The target is a DUF3597 domain-containing protein.

Target sequence: MGILSSIFQKIFPPSHPAVTQSAASGSTSGSSAAPAQPSSAGGSTIAPDAPAASQAIQEVDVENVLDAMPSAQQLNWRTSIVDLMKLLGLDSSLQSRTSLAHELNYSGDTSDSAAMNIWLHRQVMNKVAQNGGKVPADLKD

Starting antibody Fv, heavy and light chains: VH: EVQLVESGGGLVQPGGSLRLSCAASGFTLSYYIIHWVRQAPGKGLEWVASIFIYNGKTYYADSVKGRFTISADTSKNTAYLQMNSLRAEDTAVYYCARFGDYSYLTLAYWGQGTLVTVSS VL: DIQMTQSPSSLSASVGDRVTITCRASQSISNSLAWYQQKPGKAPKLLIYSASTLQSGVPSRFSGSRSGTDFTLTISSLQPEDFATYYCQQNYRYPLTFGQGTKVEIK

Every structure and effect on binding described here was computed, not measured.

The first variant carried heavy D101→E in CDR-H3 (numbering is sequential along each chain); relative to the starting design, predicted binding improved. The aspartate had only grazed target A114 and N117. Glutamate packed on A114, hydrogen-bonded to target S113 and made a backbone hydrogen bond to N117, so its extra reach probably helped. Next door, heavy Y102 shifted from target S80 and D83 to V82. This variant became the running best.

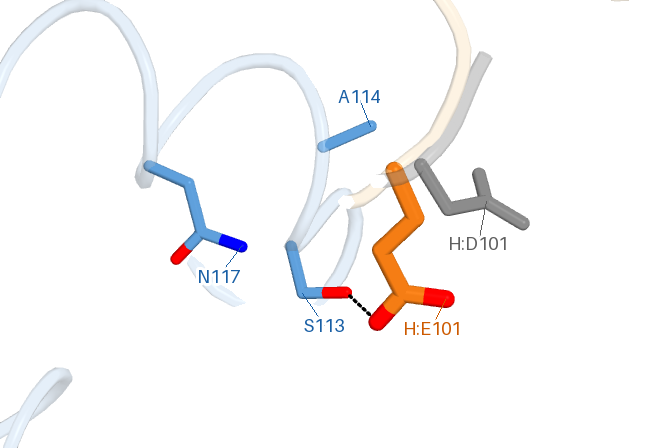
Heavy D101→E, with the old side chain in gray, the new one in orange, and target S113, A114 and N117 in blue. These views use one predicted model apiece and draw its polar contacts as dashes; only those that persist from model to model count as bonds in the text.

Against the target, light S30→N made for an essentially unchanged binder in the prediction. This CDR-L1 serine had skimmed target A72 and R78, whereas asparagine hydrogen-bonded to target Q73. Heavy E101 lost its bond to target S113, perhaps offsetting the gain, and the substitution was dropped.

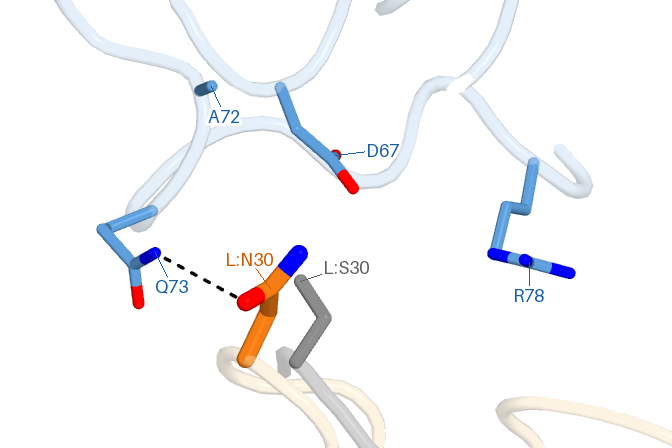
Light S30→N beside target A72, Q73 and R78.

When it came to heavy Y31→R, heavy S103→A and light R93→Q, modelled binding got far worse. In CDR-H1, arginine kept contact with target Y106, S107 and G108 but lost the tyrosine's packing on A115 and W119. Alanine gave up the serine's hydrogen bond to target T79, while light 93 made little contact either way. No single substitution could be blamed.

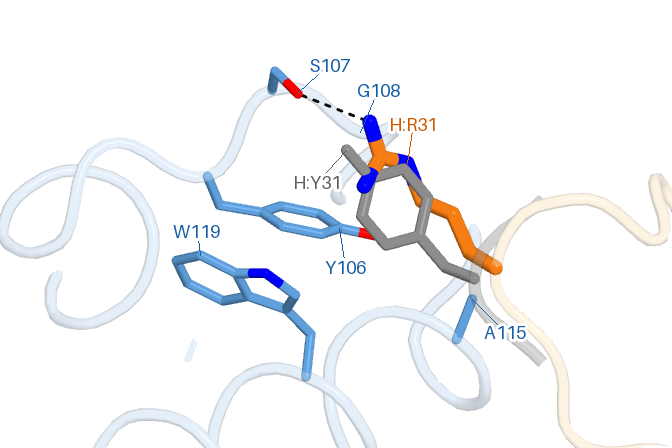
Heavy Y31→R with target Y106, S107, G108, A115 and W119.

Predicted affinity for the heavy Y104→M variant stayed about the same. Methionine lost the tyrosine's hydrogen bonds to target R78 and H121, but preserved the backbone bond with target T79 and the packing on T79, I118 and H121. Filling this space therefore seemed to matter more than supplying a hydroxyl. The running best kept tyrosine.

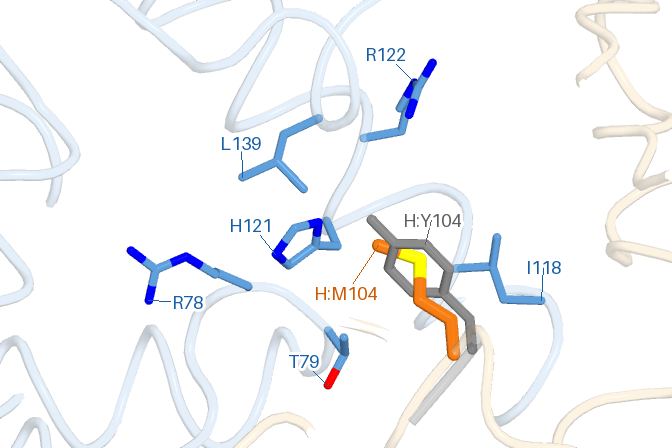
Heavy Y104→M among target R78, T79, I118 and H121.

The variant pairing heavy Y31→Q with heavy F52→D was predicted to be about as able to bind as the running best, and was not kept. Glutamine retained packing only on target A115, adding a backbone hydrogen bond to R122. In CDR-H2, aspartate traded packing on target I118 and R122 for a salt bridge with R122, close to the like-charged target D141. Polar gains may have balanced the lost packing.

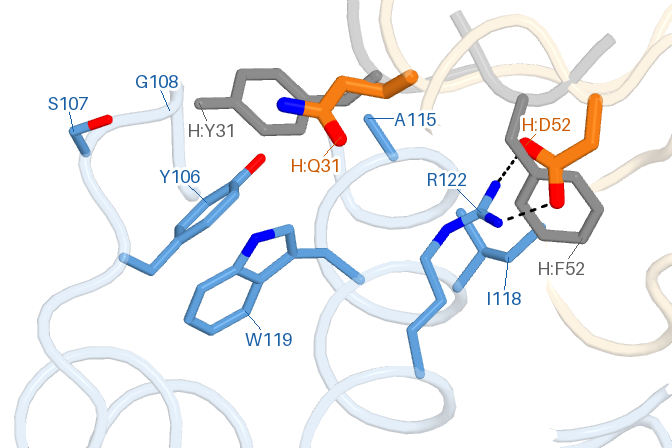
Heavy Y31→Q and F52→D with target A115, I118, W119 and R122.

Judged against the running best, the light S30→L variant's modelled hold was neither firmer nor looser. Leucine reached target D67, where serine had made only glancing contacts nearby. As with asparagine, a new contact brought no clear benefit, so serine stayed.

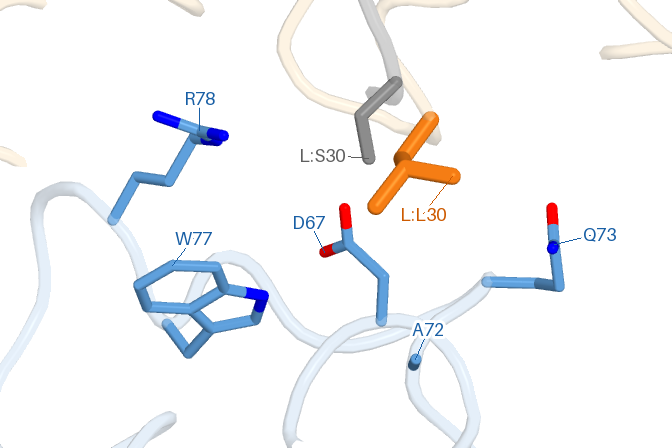
Light S30→L near target D67, A72 and R78.

With light N31→F, predicted binding deteriorated relative to the running best. Asparagine had hydrogen-bonded to the backbone of target Q73 and L75. Phenylalanine lay along the target's Q73–N76 loop but could not form such bonds, and heavy F52 and Y102 also lost contacts. Either loss could have contributed.

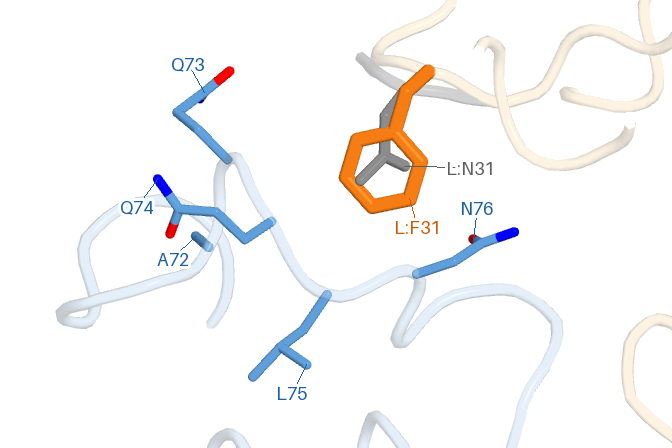
Light N31→F against target Q73, Q74, L75 and N76.

Together, heavy Y54→R, light N31→A and light Y92→F made for a far worse predicted binder. Arginine still packed on target W119 but lacked the tyrosine's hydrogen bonds to Q123 and D141. Alanine lost the bonds to the target loop's backbone, and phenylalanine in CDR-L3 lost those to target E63 and R78. Stripping away polar contacts was a plausible cause, though each substitution's share was unknown.

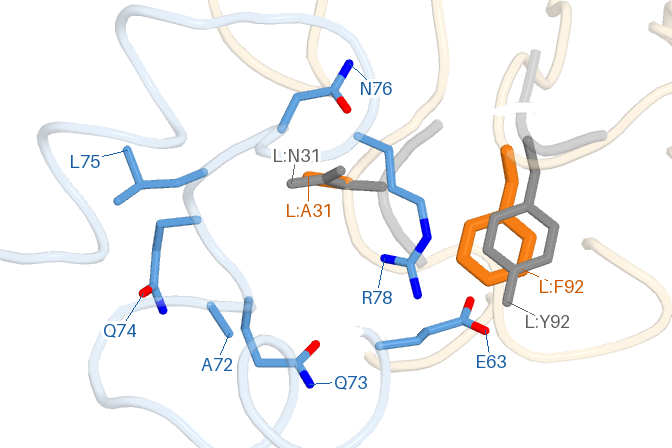
Light N31→A and Y92→F with target E63, Q73, Q74, L75 and R78.

As for heavy F99→L with heavy S103→Y, computed binding got better. Leucine kept the phenylalanine's contact with target I118 and released A114. Where serine had bonded to target T79, tyrosine packed across N76, S80 and D83 and hydrogen-bonded to D83. A ring tipped with a hydroxyl may suit that polar patch, but neither substitution was tried alone. Both entered the running best.

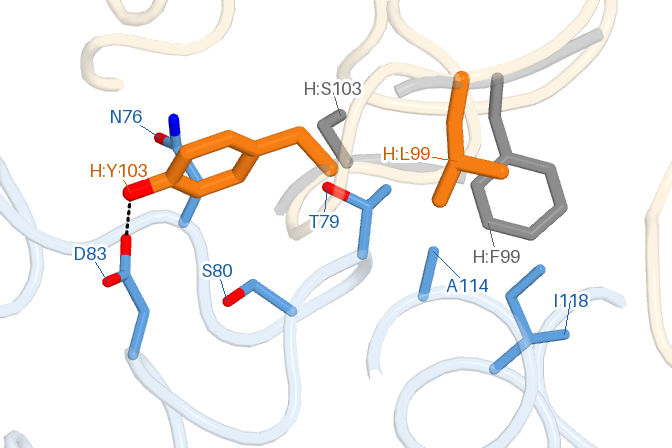
Heavy S103→Y and F99→L with target N76, T79, S80, D83, A114 and I118.

Predicted affinity for the heavy K57→L variant went down sharply. Lysine and leucine alike only brushed target R122, K140 and D141 from CDR-H2, so the contacts did not explain the result.

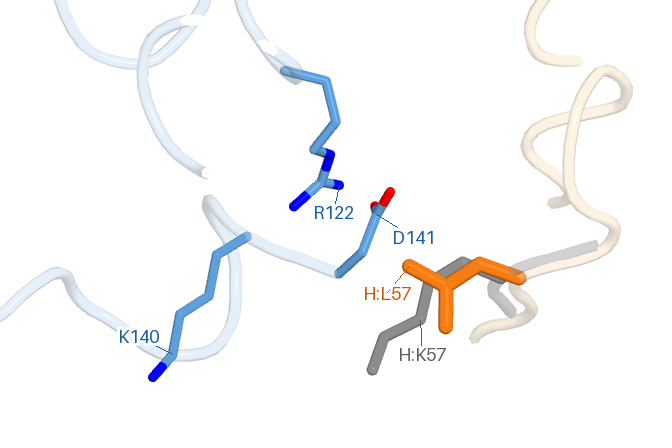
Heavy K57→L near target R122, K140 and D141.

Heavy Y31→D was predicted to leave the antibody less able to bind. Aspartate hydrogen-bonded to target Y106 and still touched A115, but no longer covered S107, G108 or W119. A short, charged side chain was probably a poor replacement for the broad ring when nothing else compensated.

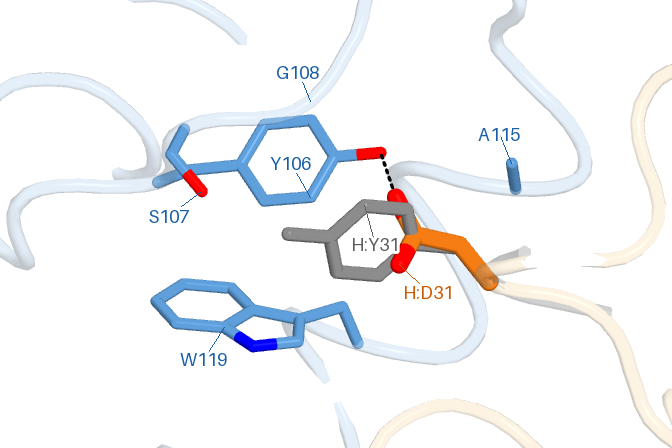
Heavy Y31→D with target Y106, S107, G108, A115 and W119.

Compared with the running best, the variant carrying heavy Y102→V and heavy Y103→T had a looser modelled hold. Valine exchanged packing on target V82 for a backbone hydrogen bond to S80. Threonine kept target N76 but lost the tyrosine's contacts with S80 and D83. This was consistent with a useful ring at heavy 103, without isolating its effect.

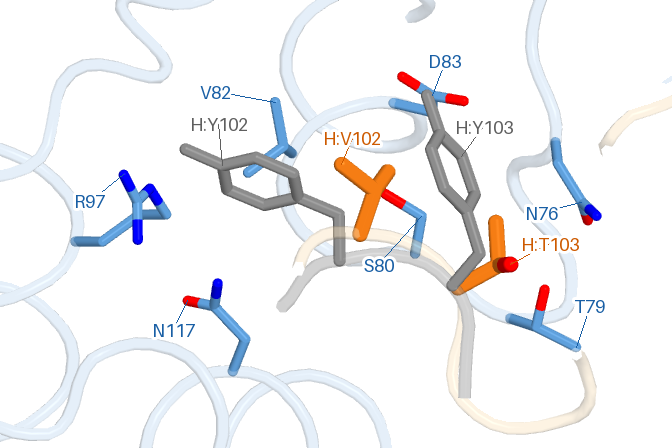
Heavy Y103→T and Y102→V with target N76, S80, V82 and D83.

With heavy Y104→R, predicted binding deteriorated greatly. The backbone bond with target T79 survived, but packing on I118 and H121 disappeared and the new positive charge sat near target R122. Since methionine had been tolerated here, lost hydrophobic contact and charge repulsion were likelier causes than the missing ring itself.

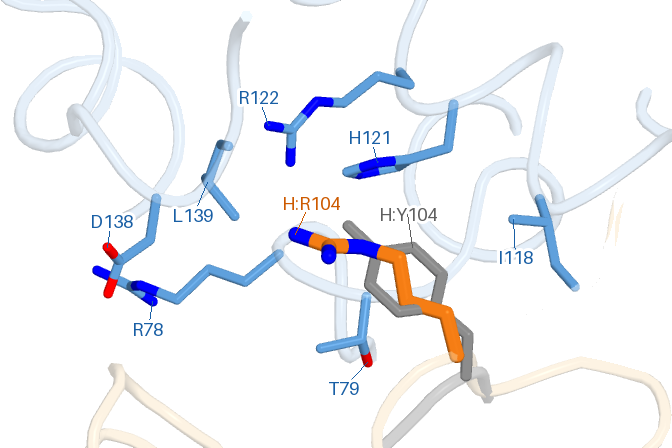
Heavy Y104→R among target T79, I118, H121 and R122.

Against the target, heavy Y31→K, heavy Y59→Q and light Y92→F made for a worse binder in the model. Lysine packed only on target A115, and glutamine lost the tyrosine's hydrogen bonds to target R122 and D138. Phenylalanine rested on target R78 without a hydroxyl to bond to it. These effects could not be separated.

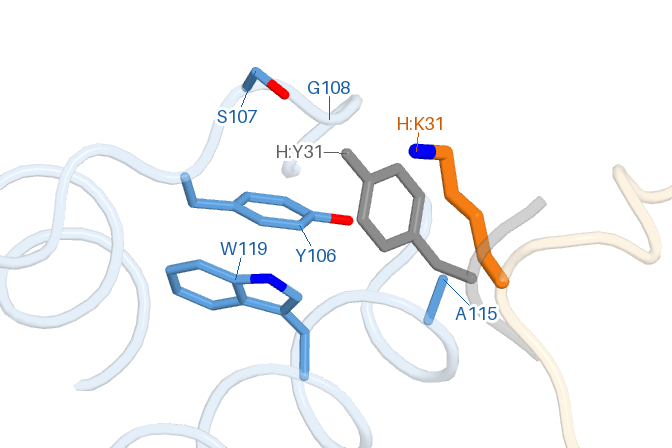
Heavy Y31→K with target Y106, A115 and W119.

When it came to heavy Y59→H, predicted binding stayed roughly where it was. Histidine packed on target D138 in place of the hydrogen bonds to R122 and the D138 backbone, while heavy Y54 gained a bond to target W119. The tyrosine's bonds thus appeared replaceable, although the running best retained it.

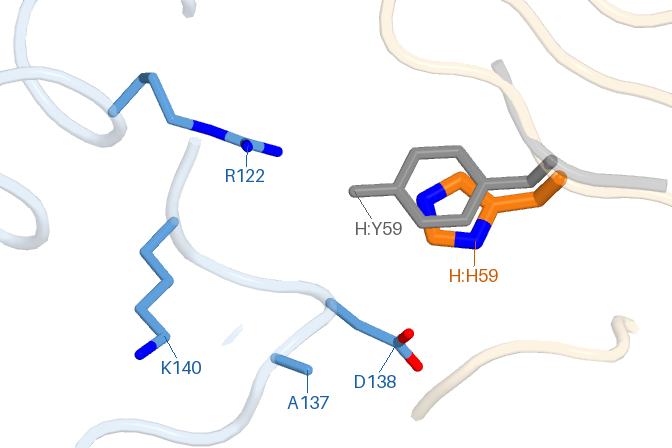
Heavy Y59→H beside target R122, A137, D138 and K140.

Predicted affinity for the variant with heavy Y32→R and light S32→K fell steeply. The tyrosine had hydrogen-bonded to target D112 and packed on D112, A114 and A115, and the serine had bonded to target N76. The new complex could not be modelled reliably, so its contacts were unknown. One or both long, charged side chains may have fitted poorly.

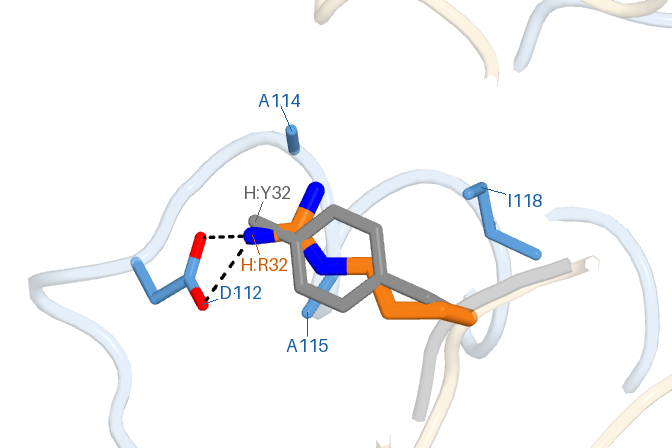
Heavy Y32→R with target D112, A114, A115 and I118.

Heavy Y31→F, heavy I33→V and heavy N55→G were predicted to leave the antibody better able to bind. Phenylalanine preserved packing on target Y106, G108, A115 and W119, valine still met target I118, and glycine gave up a hydrogen bond to target D141. Heavy K57 gained bonds to the backbone of target A137 and K140, possibly because glycine let CDR-H2 settle differently. Heavy Y32 picked up target I118, while heavy Y104 lost that contact and its bond to target H121. The credit belonged to the combination, which was carried forward.

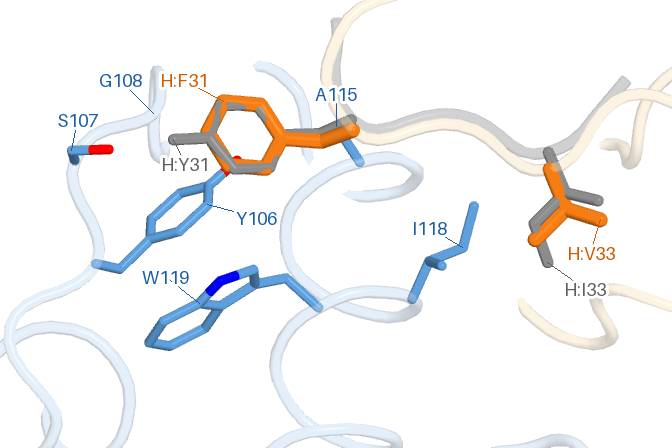
Heavy Y31→F and I33→V with target Y106, G108, A115, I118 and W119.

That variant was the best overall, with a confidently modelled interface and far better predicted binding than the start. It carried heavy Y31→F, I33→V, N55→G, F99→L, D101→E and S103→Y, with the light chain unchanged.

Final sequence: VH: EVQLVESGGGLVQPGGSLRLSCAASGFTLSFYVIHWVRQAPGKGLEWVASIFIYGGKTYYADSVKGRFTISADTSKNTAYLQMNSLRAEDTAVYYCARLGEYYYLTLAYWGQGTLVTVSS VL: DIQMTQSPSSLSASVGDRVTITCRASQSISNSLAWYQQKPGKAPKLLIYSASTLQSGVPSRFSGSRSGTDFTLTISSLQPEDFATYYCQQNYRYPLTFGQGTKVEIK

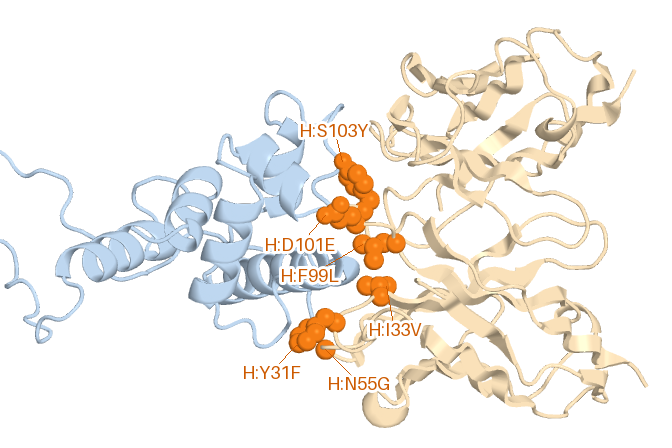
The whole final complex, with the target in pale blue, the binder in pale orange and side chains that differ from the start as orange spheres.

The predictions favored aromatic and hydrophobic cover for the target's helical face around A114, A115, I118, W119 and H121. Rings at heavy 31, 32, 52 and 54 supplied it, along with aliphatic residues at heavy 33 and 99 and tyrosine or methionine at heavy 104. Around that core they favored hydrogen-bonding partners, most clearly glutamate at heavy 101 for target S113, and asparagine at light 31 for the backbone around target Q73. Tyrosine at heavy 103 for target D83, tyrosine at light 92 for target R78 and glycine at heavy 55 were supported only by combined substitutions. Lysine was strongly preferred to leucine at heavy 57, whereas light 30 tolerated change and heavy 59 accepted histidine.

The predictions argued against arginine at heavy 104 near target R122, phenylalanine at light 31, and positive charges placed together at heavy 32 and light 32. Every variant with a charged residue at heavy 31 also fared worse, though only aspartate was tried alone.